# A two-helix minibinder against a bacterial Panacea domain antitoxin

The site on this bacterial antitoxin SocA-like Panacea domain-containing protein posed a mixed chemical problem. A binder had to cover a tyrosine-rich helix, satisfy the backbone of an adjoining glycine-rich loop, and accommodate charges of both signs nearby.

Target sequence: MYAATTISRHIVDYCSRTNQPISNLKLQKVLYFLWIDYYKQTGKYLFNDVFSAWQFGPVIPEVYYEFCAYGGMPIDCLYDPQQIDQEDQEIISSILKKYLPITVSKLVNLTHLPNHPWDDIFNTKHSPRGTIPFDLIIRKECIV

Starting binder: SLRKEVMRRVVKEVQEPVKEIFKAFESNPEVTDDDLLELQKIVEKIINELVDKELEKLEKEEN

This is the structural model for those sequences.
């Protein structure tokens, strides 16, 4: 299990080196679907940093804060290799290939689907930036 | 490009205080998501102004 910032820096570095730097908004959506698919494949938590239901979908606040100085601009930033096990690097890479080509607007729409975790918290609770529990994500996204 | 490298340096210098400002702002439940977007735009403008100043300085040193 890793810190979400470790995974985020890995993604940001990859996108920057391939000349397709990722925005903070898109990074947050990619982290959400990466967490889901990693859990579905391994039964393990990729990270235990909790998602919050923001207006444009799930966000990990600590990751959002780390990249705020870029504003809404692409995060064009390089990092030294992050400490991620080789097996997990391969799993993460496979999942990223699925989600990085998808537009941020389509990813946001997927998180906003009715009765999915974001919708349950944001629209039902009406609480600004309410917590999205992992057991809700597992129940709604990982268990058919 | 030179602008990309200057941007990376500027961001590296200010990222910790910017992080603390956003963290404090976001933790206030009276702050709306629109307020966060406005702060994001302000930070973006300031960062670009700092980058522009640094590029201008580097051009003067070459001439």

The binder's first helix laid V11, V18 and F22 against the target's helix, between Y64 and Y70. Its second helix brought Q40 and E44 to the target's G71–M73 loop, while binder E26 and D33 formed salt bridges with target R129. All structures and changes in binding here were computed, not measured.

## Round 1: V43T

Against the starting design, V43T was predicted to win on binding. This second-helix position rested on target A69 both before and after. Threonine keeps valine's branched shape while replacing a methyl with a hydroxyl, but no new contact explained the gain. The mutation was carried forward.

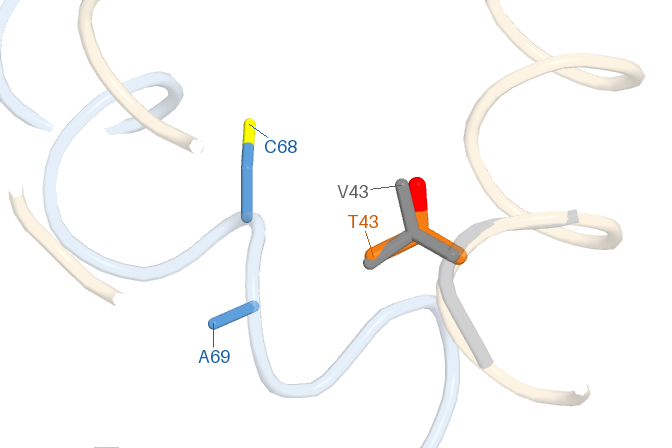
V43T is shown beside target C68 and A69, with the old side chain gray, the new one orange and target residues blue. Dashes in these pictures mark polar contacts in a single prediction; only those that persist from model to model count as bonds in the text.

## Round 2: K4R

Relative to the best design so far, K4R left the predicted association about the same. Arginine preserved this first-helix position's salt bridge to target D76 and added a hydrogen bond to target N19. Either positive side chain apparently sufficed, and lysine stayed.

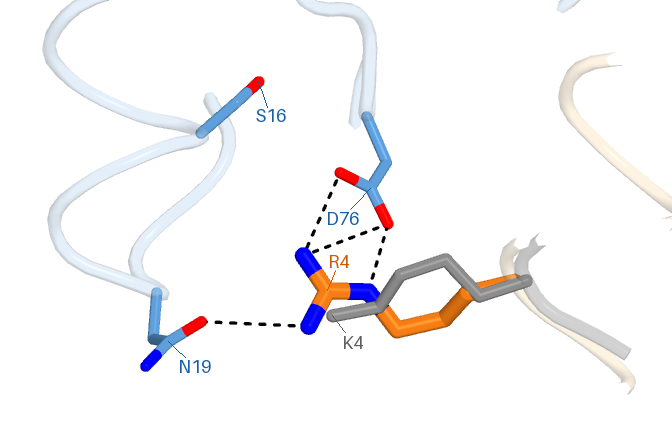
K4R is shown with target S16, N19 and D76.

## Round 3: Q40M and N48Q

Q40M and N48Q, both in the second helix, gave what was expected to be a far poorer binder. Methionine touched target G71 but lost glutamine's hydrogen bond to Y64 and its contact with G72, while binder Q48 settled against target M73. The missing hydrogen bond was a plausible cost, although neither mutation was tested alone.

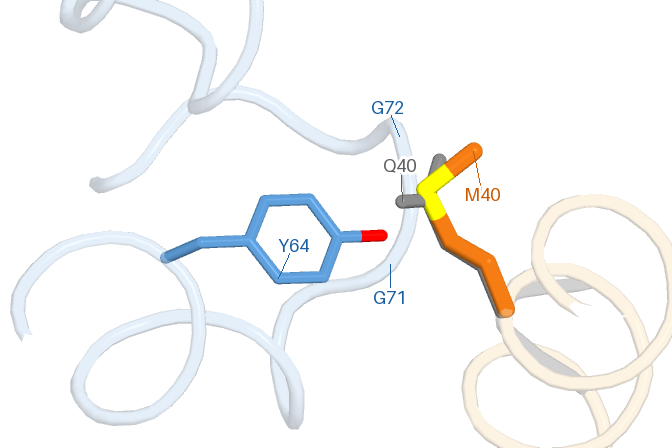
Q40M is shown with target Y64, G71 and G72.

## Round 4: V11L and I47V

For V11L with I47V, the prediction was worse binding. On the first helix, leucine reached target A69 as well as Y70, and binder Q15 gained a hydrogen bond to the backbone of target E66. On the second, position 47 only grazed target A69 and M73 with either side chain. These contacts did not explain the decline.

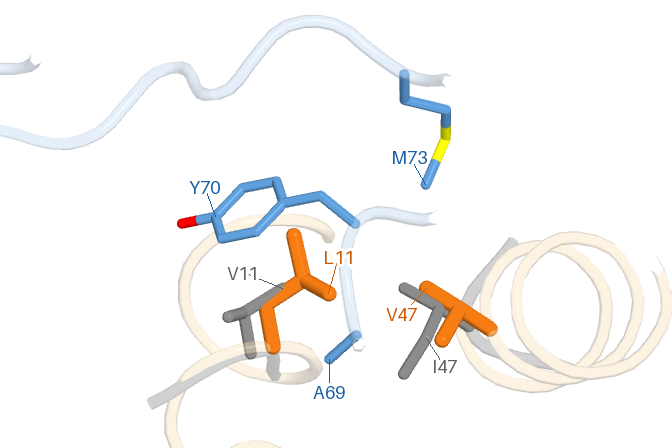
V11L and I47V are shown with target A69, Y70 and M73.

## Round 5: V11L

V11L alone was predicted to render the binder far less potent at binding. The same new contacts appeared, but binder R8 left target L78 and binder N28 lost its backbone hydrogen bond to target R129. The longer leucine may have shifted how the binder sat, and comparison with round 4 suggested that I47V had softened the penalty.

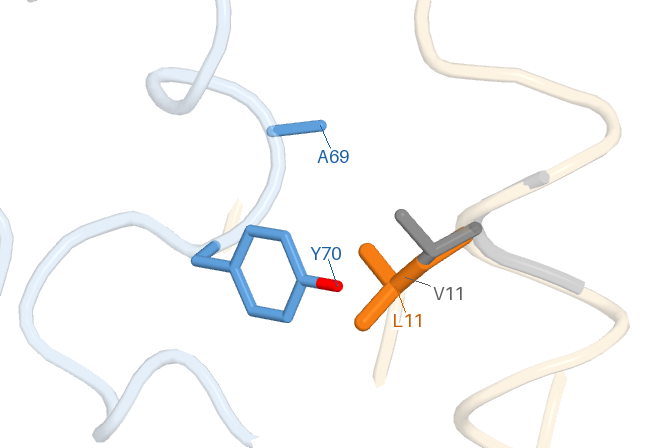
V11L is shown with target A69 and Y70.

## Round 6: N28D and V31M

With N28D and V31M in the binder's connecting loop, the modelled complex held together far less tightly. M31 retained its backbone hydrogen bond to target R129, but D28 lost its own and scarcely met the arginine, despite their opposite charges. Binder L36 also left target W54. Together, the mutations may have distorted the loop.

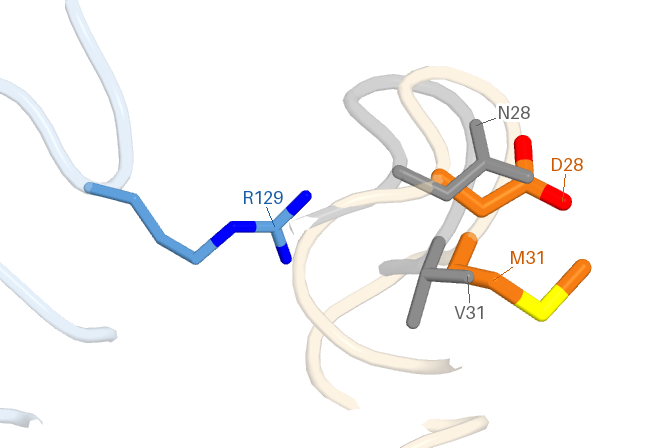
N28D and V31M are shown with target R129.

## Round 7: V14P and E44Q

Against the best design so far, V14P with E44Q lost heavily on predicted binding. Binder Q44 kept the hydrogen bond to target G72's backbone and the contact with M73, while position 14 lost only a glancing touch on target A69. Proline lacks the amide hydrogen that a helix needs, so disruption of the first helix was the likelier cause.

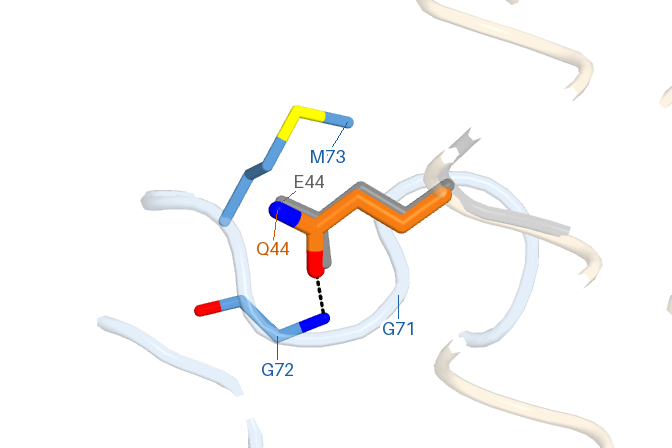
E44Q is shown with target G71, G72 and M73.

## Round 8: E26S and E44Q

E26S with E44Q weakened the computed association. Near the end of the first helix, E26 had touched target W54, Y65 and R129. Serine kept the hydrogen bonds but gave up the salt bridge and the packing against W54 and R129. Binder position 44 held its contacts, which pointed to E26S without isolating it.

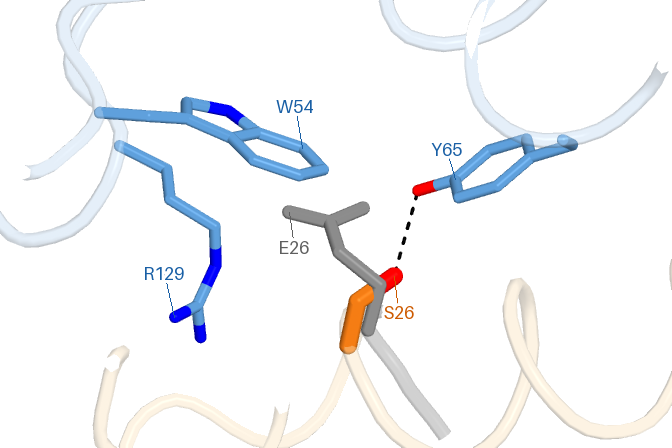
E26S is shown with target W54, Y65 and R129.

## Round 9: V18R and E44R

V18R and E44R gave a binder expected to be on par with the best design so far. On the first helix, R18 touched target A69 but no longer C68. Binder R44 stayed against target M73 and hydrogen-bonded to the backbone of G71 instead of G72. Negative charge at 44 seemed dispensable, though opposing effects could have cancelled. Neither mutation was kept.

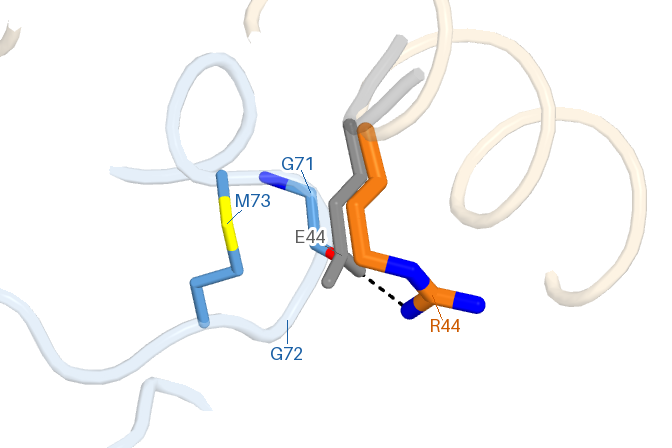
E44R is shown with target G71, G72 and M73.

## Round 10: Q40N

For Q40N, the computed verdict was far worse binding. Asparagine, one methylene shorter, still hydrogen-bonded to target Y64 and touched G71, but not G72. Binder K23 also lost a salt bridge to target E62. Perhaps reaching Y64 with a shorter side chain pulled the binder out of position.

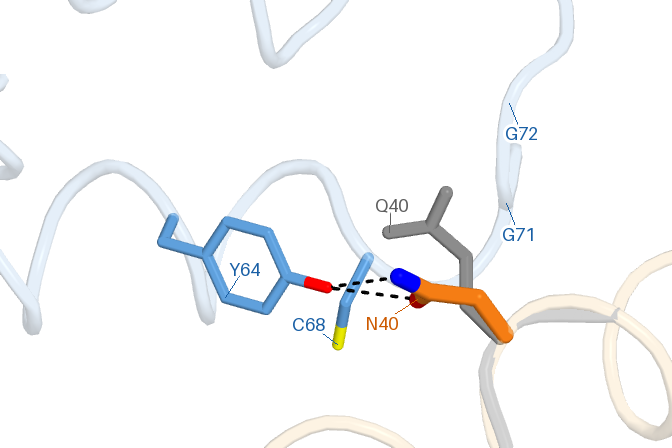
Q40N is shown with target Y64, C68, G71 and G72.

## Round 11: K19R and F22R

K19R and F22R, both on the first helix, were predicted to make binding far less potent. R19 lost lysine's salt bridge to target E62. Binder R22 hydrogen-bonded to target Y64, but placed a charge where a phenyl ring had covered Y64 and C68. Binder E26 also let go of target R129. Burying charge and losing salt bridges could both have contributed.

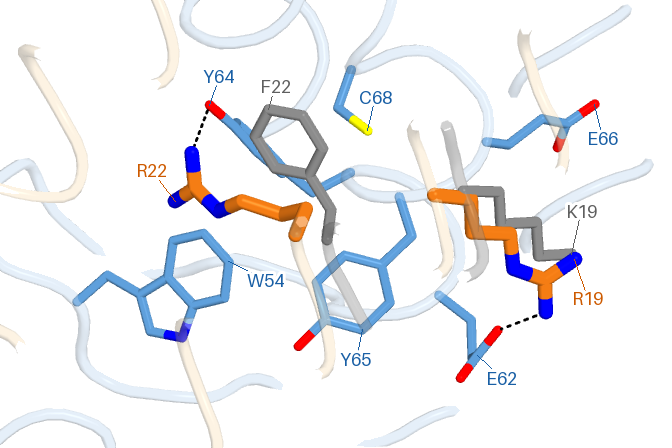
K19R and F22R are shown with target W54, E62, Y64, Y65, E66 and C68.

## Round 12: K23F

The K23F variant was modelled as binding less tightly than the best design so far. Phenylalanine maintained this first-helix position's contact with target Y65 but could not pair with E62, suggesting that lysine's charge mattered here.

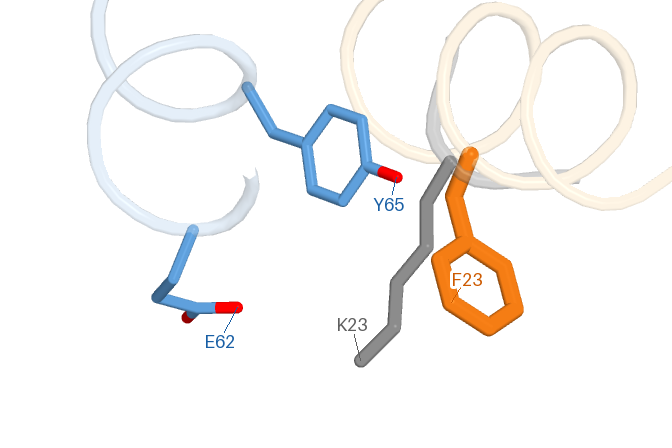
K23F is shown with target E62 and Y65.

## Round 13: Q40E and I47V

Against the best design so far, Q40E with I47V won on predicted binding. Glutamate kept the hydrogen bond to target Y64 and traded contact with G72 for packing against that tyrosine. Binder E44 gained contact with target G71, while binder V47 merely brushed target A69.

Glutamate has glutamine's reach and may accept a stronger hydrogen bond from a tyrosine hydroxyl, but the credit could not be divided between the mutations. Both were carried forward with V43T.

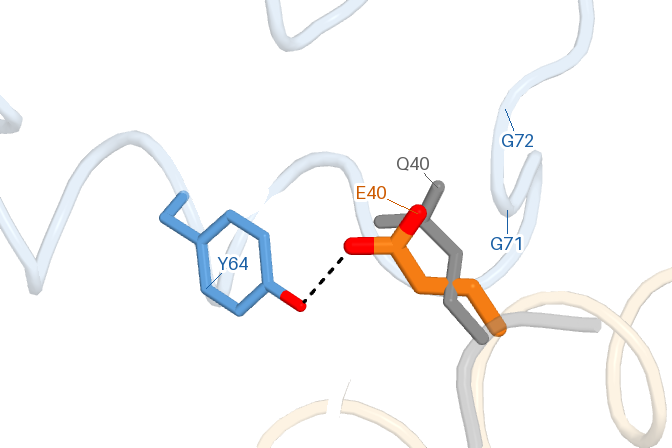
Q40E is shown with target Y64, G71 and G72.

## Round 14: F22L and E26V

Relative to this new best design, F22L with E26V weakened the predicted association. Leucine touched target Y64, Y65 and C68, but valine lost the hydrogen bond to Y65 and the salt bridge to R129. New hydrogen bonds from binder Q15 to the target's backbone apparently did not compensate. As in round 8, losing E26 was a plausible but unisolated cause.

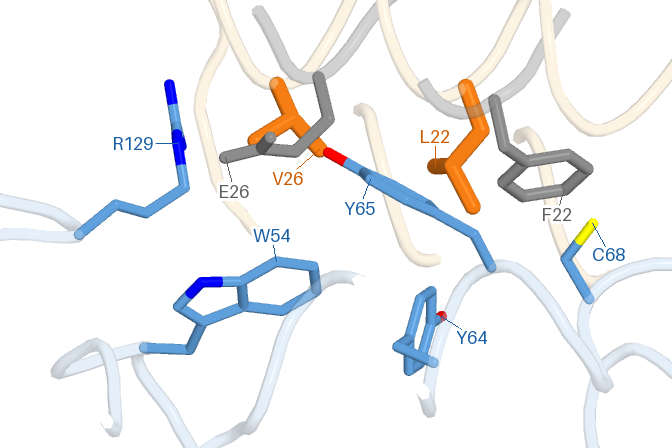
F22L and E26V are shown with target W54, Y64, Y65, C68 and R129.

## Round 15: L36F

L36F, in the second helix, gave what was expected to be a far poorer binder. Leucine had lain against target W54 and R129, whereas phenylalanine met W54 and Y64. Binder N28 and V31 lost their backbone hydrogen bonds to target R129, and binder D33 lost its bond to target Q55's backbone. The bulkier ring probably pried this end of the interface apart.

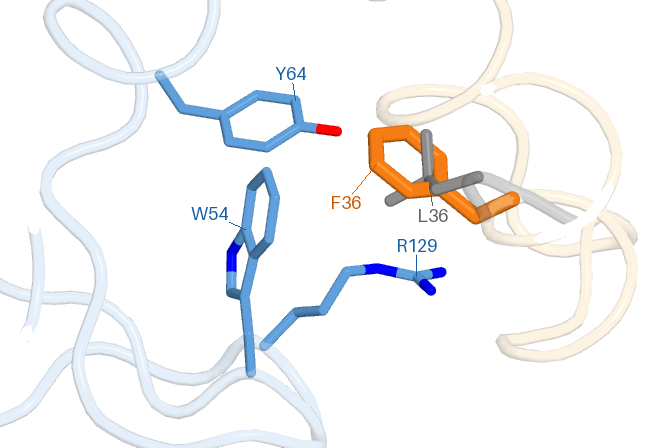
L36F is shown with target W54, Y64 and R129.

## Round 16: K23E and E44Q

For K23E with E44Q, the prediction was worse binding. Binder E23 put a negative charge beside target E62, replacing a salt bridge with likely repulsion, consistent with round 12. Binder Q44 kept its hydrogen bond but packed less against target G71 and G72, so it may have shared the cost.

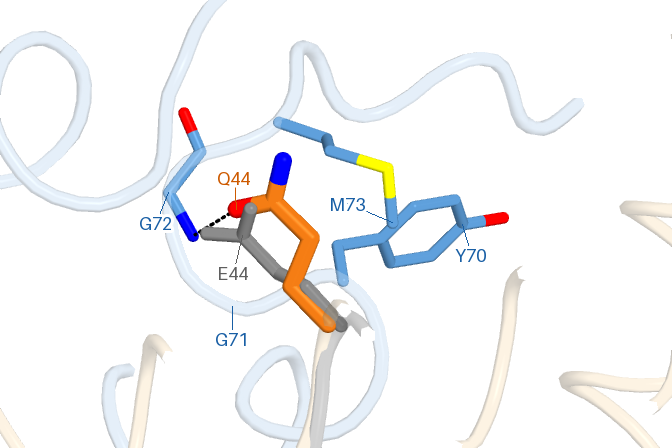
E44Q is shown with target Y70, G71, G72 and M73.

## Round 17: E40W

E40W was predicted to leave the binder far less potent at binding. Tryptophan hydrogen-bonded to target G71's backbone instead of Y64, while binder L36 and E44 lost contact with target W54 and G71, respectively. The indole was probably too large, and it could not replace glutamate as a hydrogen-bond acceptor.

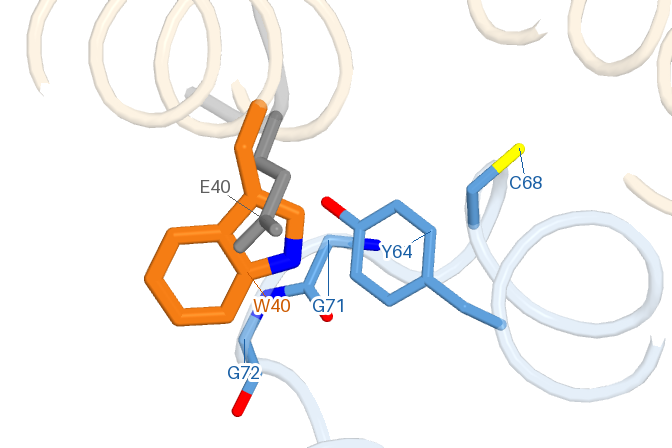
E40W is shown with target Y64, C68, G71 and G72.

## Round 18: F22Y

With F22Y, the modelled complex held together less tightly. Tyrosine preserved the contacts with target Y64 and C68 and added Y65, so the contacts offered no clear explanation. Its hydroxyl may have been partly buried without a partner.

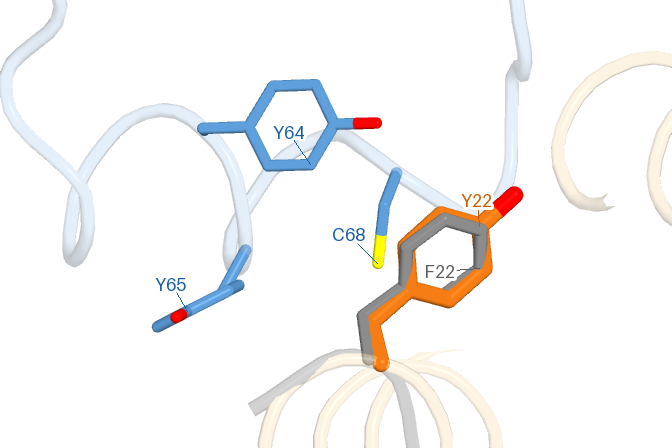
F22Y is shown with target Y64, Y65 and C68.

## Round 19: M7W and K23N

Against the best design so far, M7W with K23N lost by a wide margin on predicted binding. On the first helix, tryptophan covered target Y70 and M73, where methionine had only skimmed M73. However, binder N23 lost the salt bridge to target E62, and binder E26 lost its backbone hydrogen bond to target R129. Added bulk may have compounded the loss of charge.

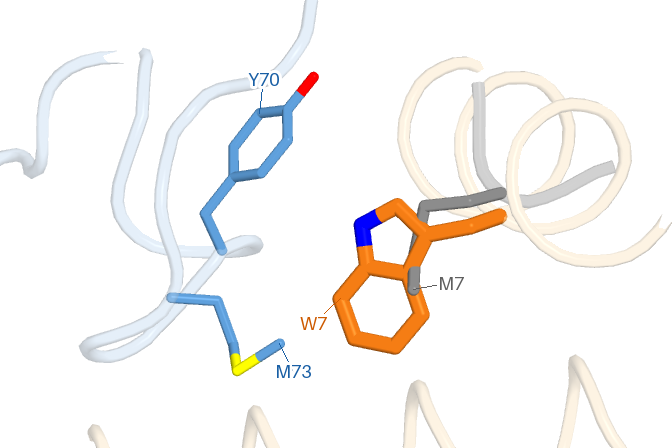
M7W is shown with target Y70 and M73.

## What this target wants from a binder

The best design overall carried Q40E, V43T and I47V. It was predicted to bind better than the start, with a confidently modelled interface.

Final binder: SLRKEVMRRVVKEVQEPVKEIFKAFESNPEVTDDDLLELEKITEKIVNELVDKELEKLEKEEN

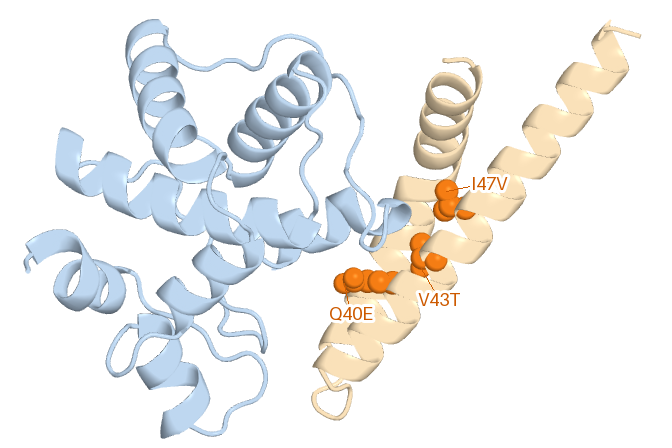
The final complex is shown with the target pale blue, the binder pale orange and the Q40E, V43T and I47V side chains as orange spheres.

The predictions favored closely fitted hydrophobic side chains on the binder: valine at 11 against target Y70, phenylalanine at 22 against Y64 and C68, and leucine at 36 against W54 and R129. At binder position 40, they favored a hydrogen-bond acceptor of glutamine's length facing target Y64, with glutamate doing best alongside valine at 47. Threonine was preferred to valine at 43.

Around that core, they favored complementary charges: positive at binder 23 for target E62 and, on evidence from paired mutations, glutamate at binder 26 for target R129. Lysine and arginine served about equally at binder 4, opposite target D76.

The predictions argued against enlarging the core residues, shortening position 40 or removing the positive charge at 23, and probably against a helical proline or disturbing the loop that held target R129. Extra local contacts often accompanied weaker predicted binding, especially when interactions elsewhere were lost.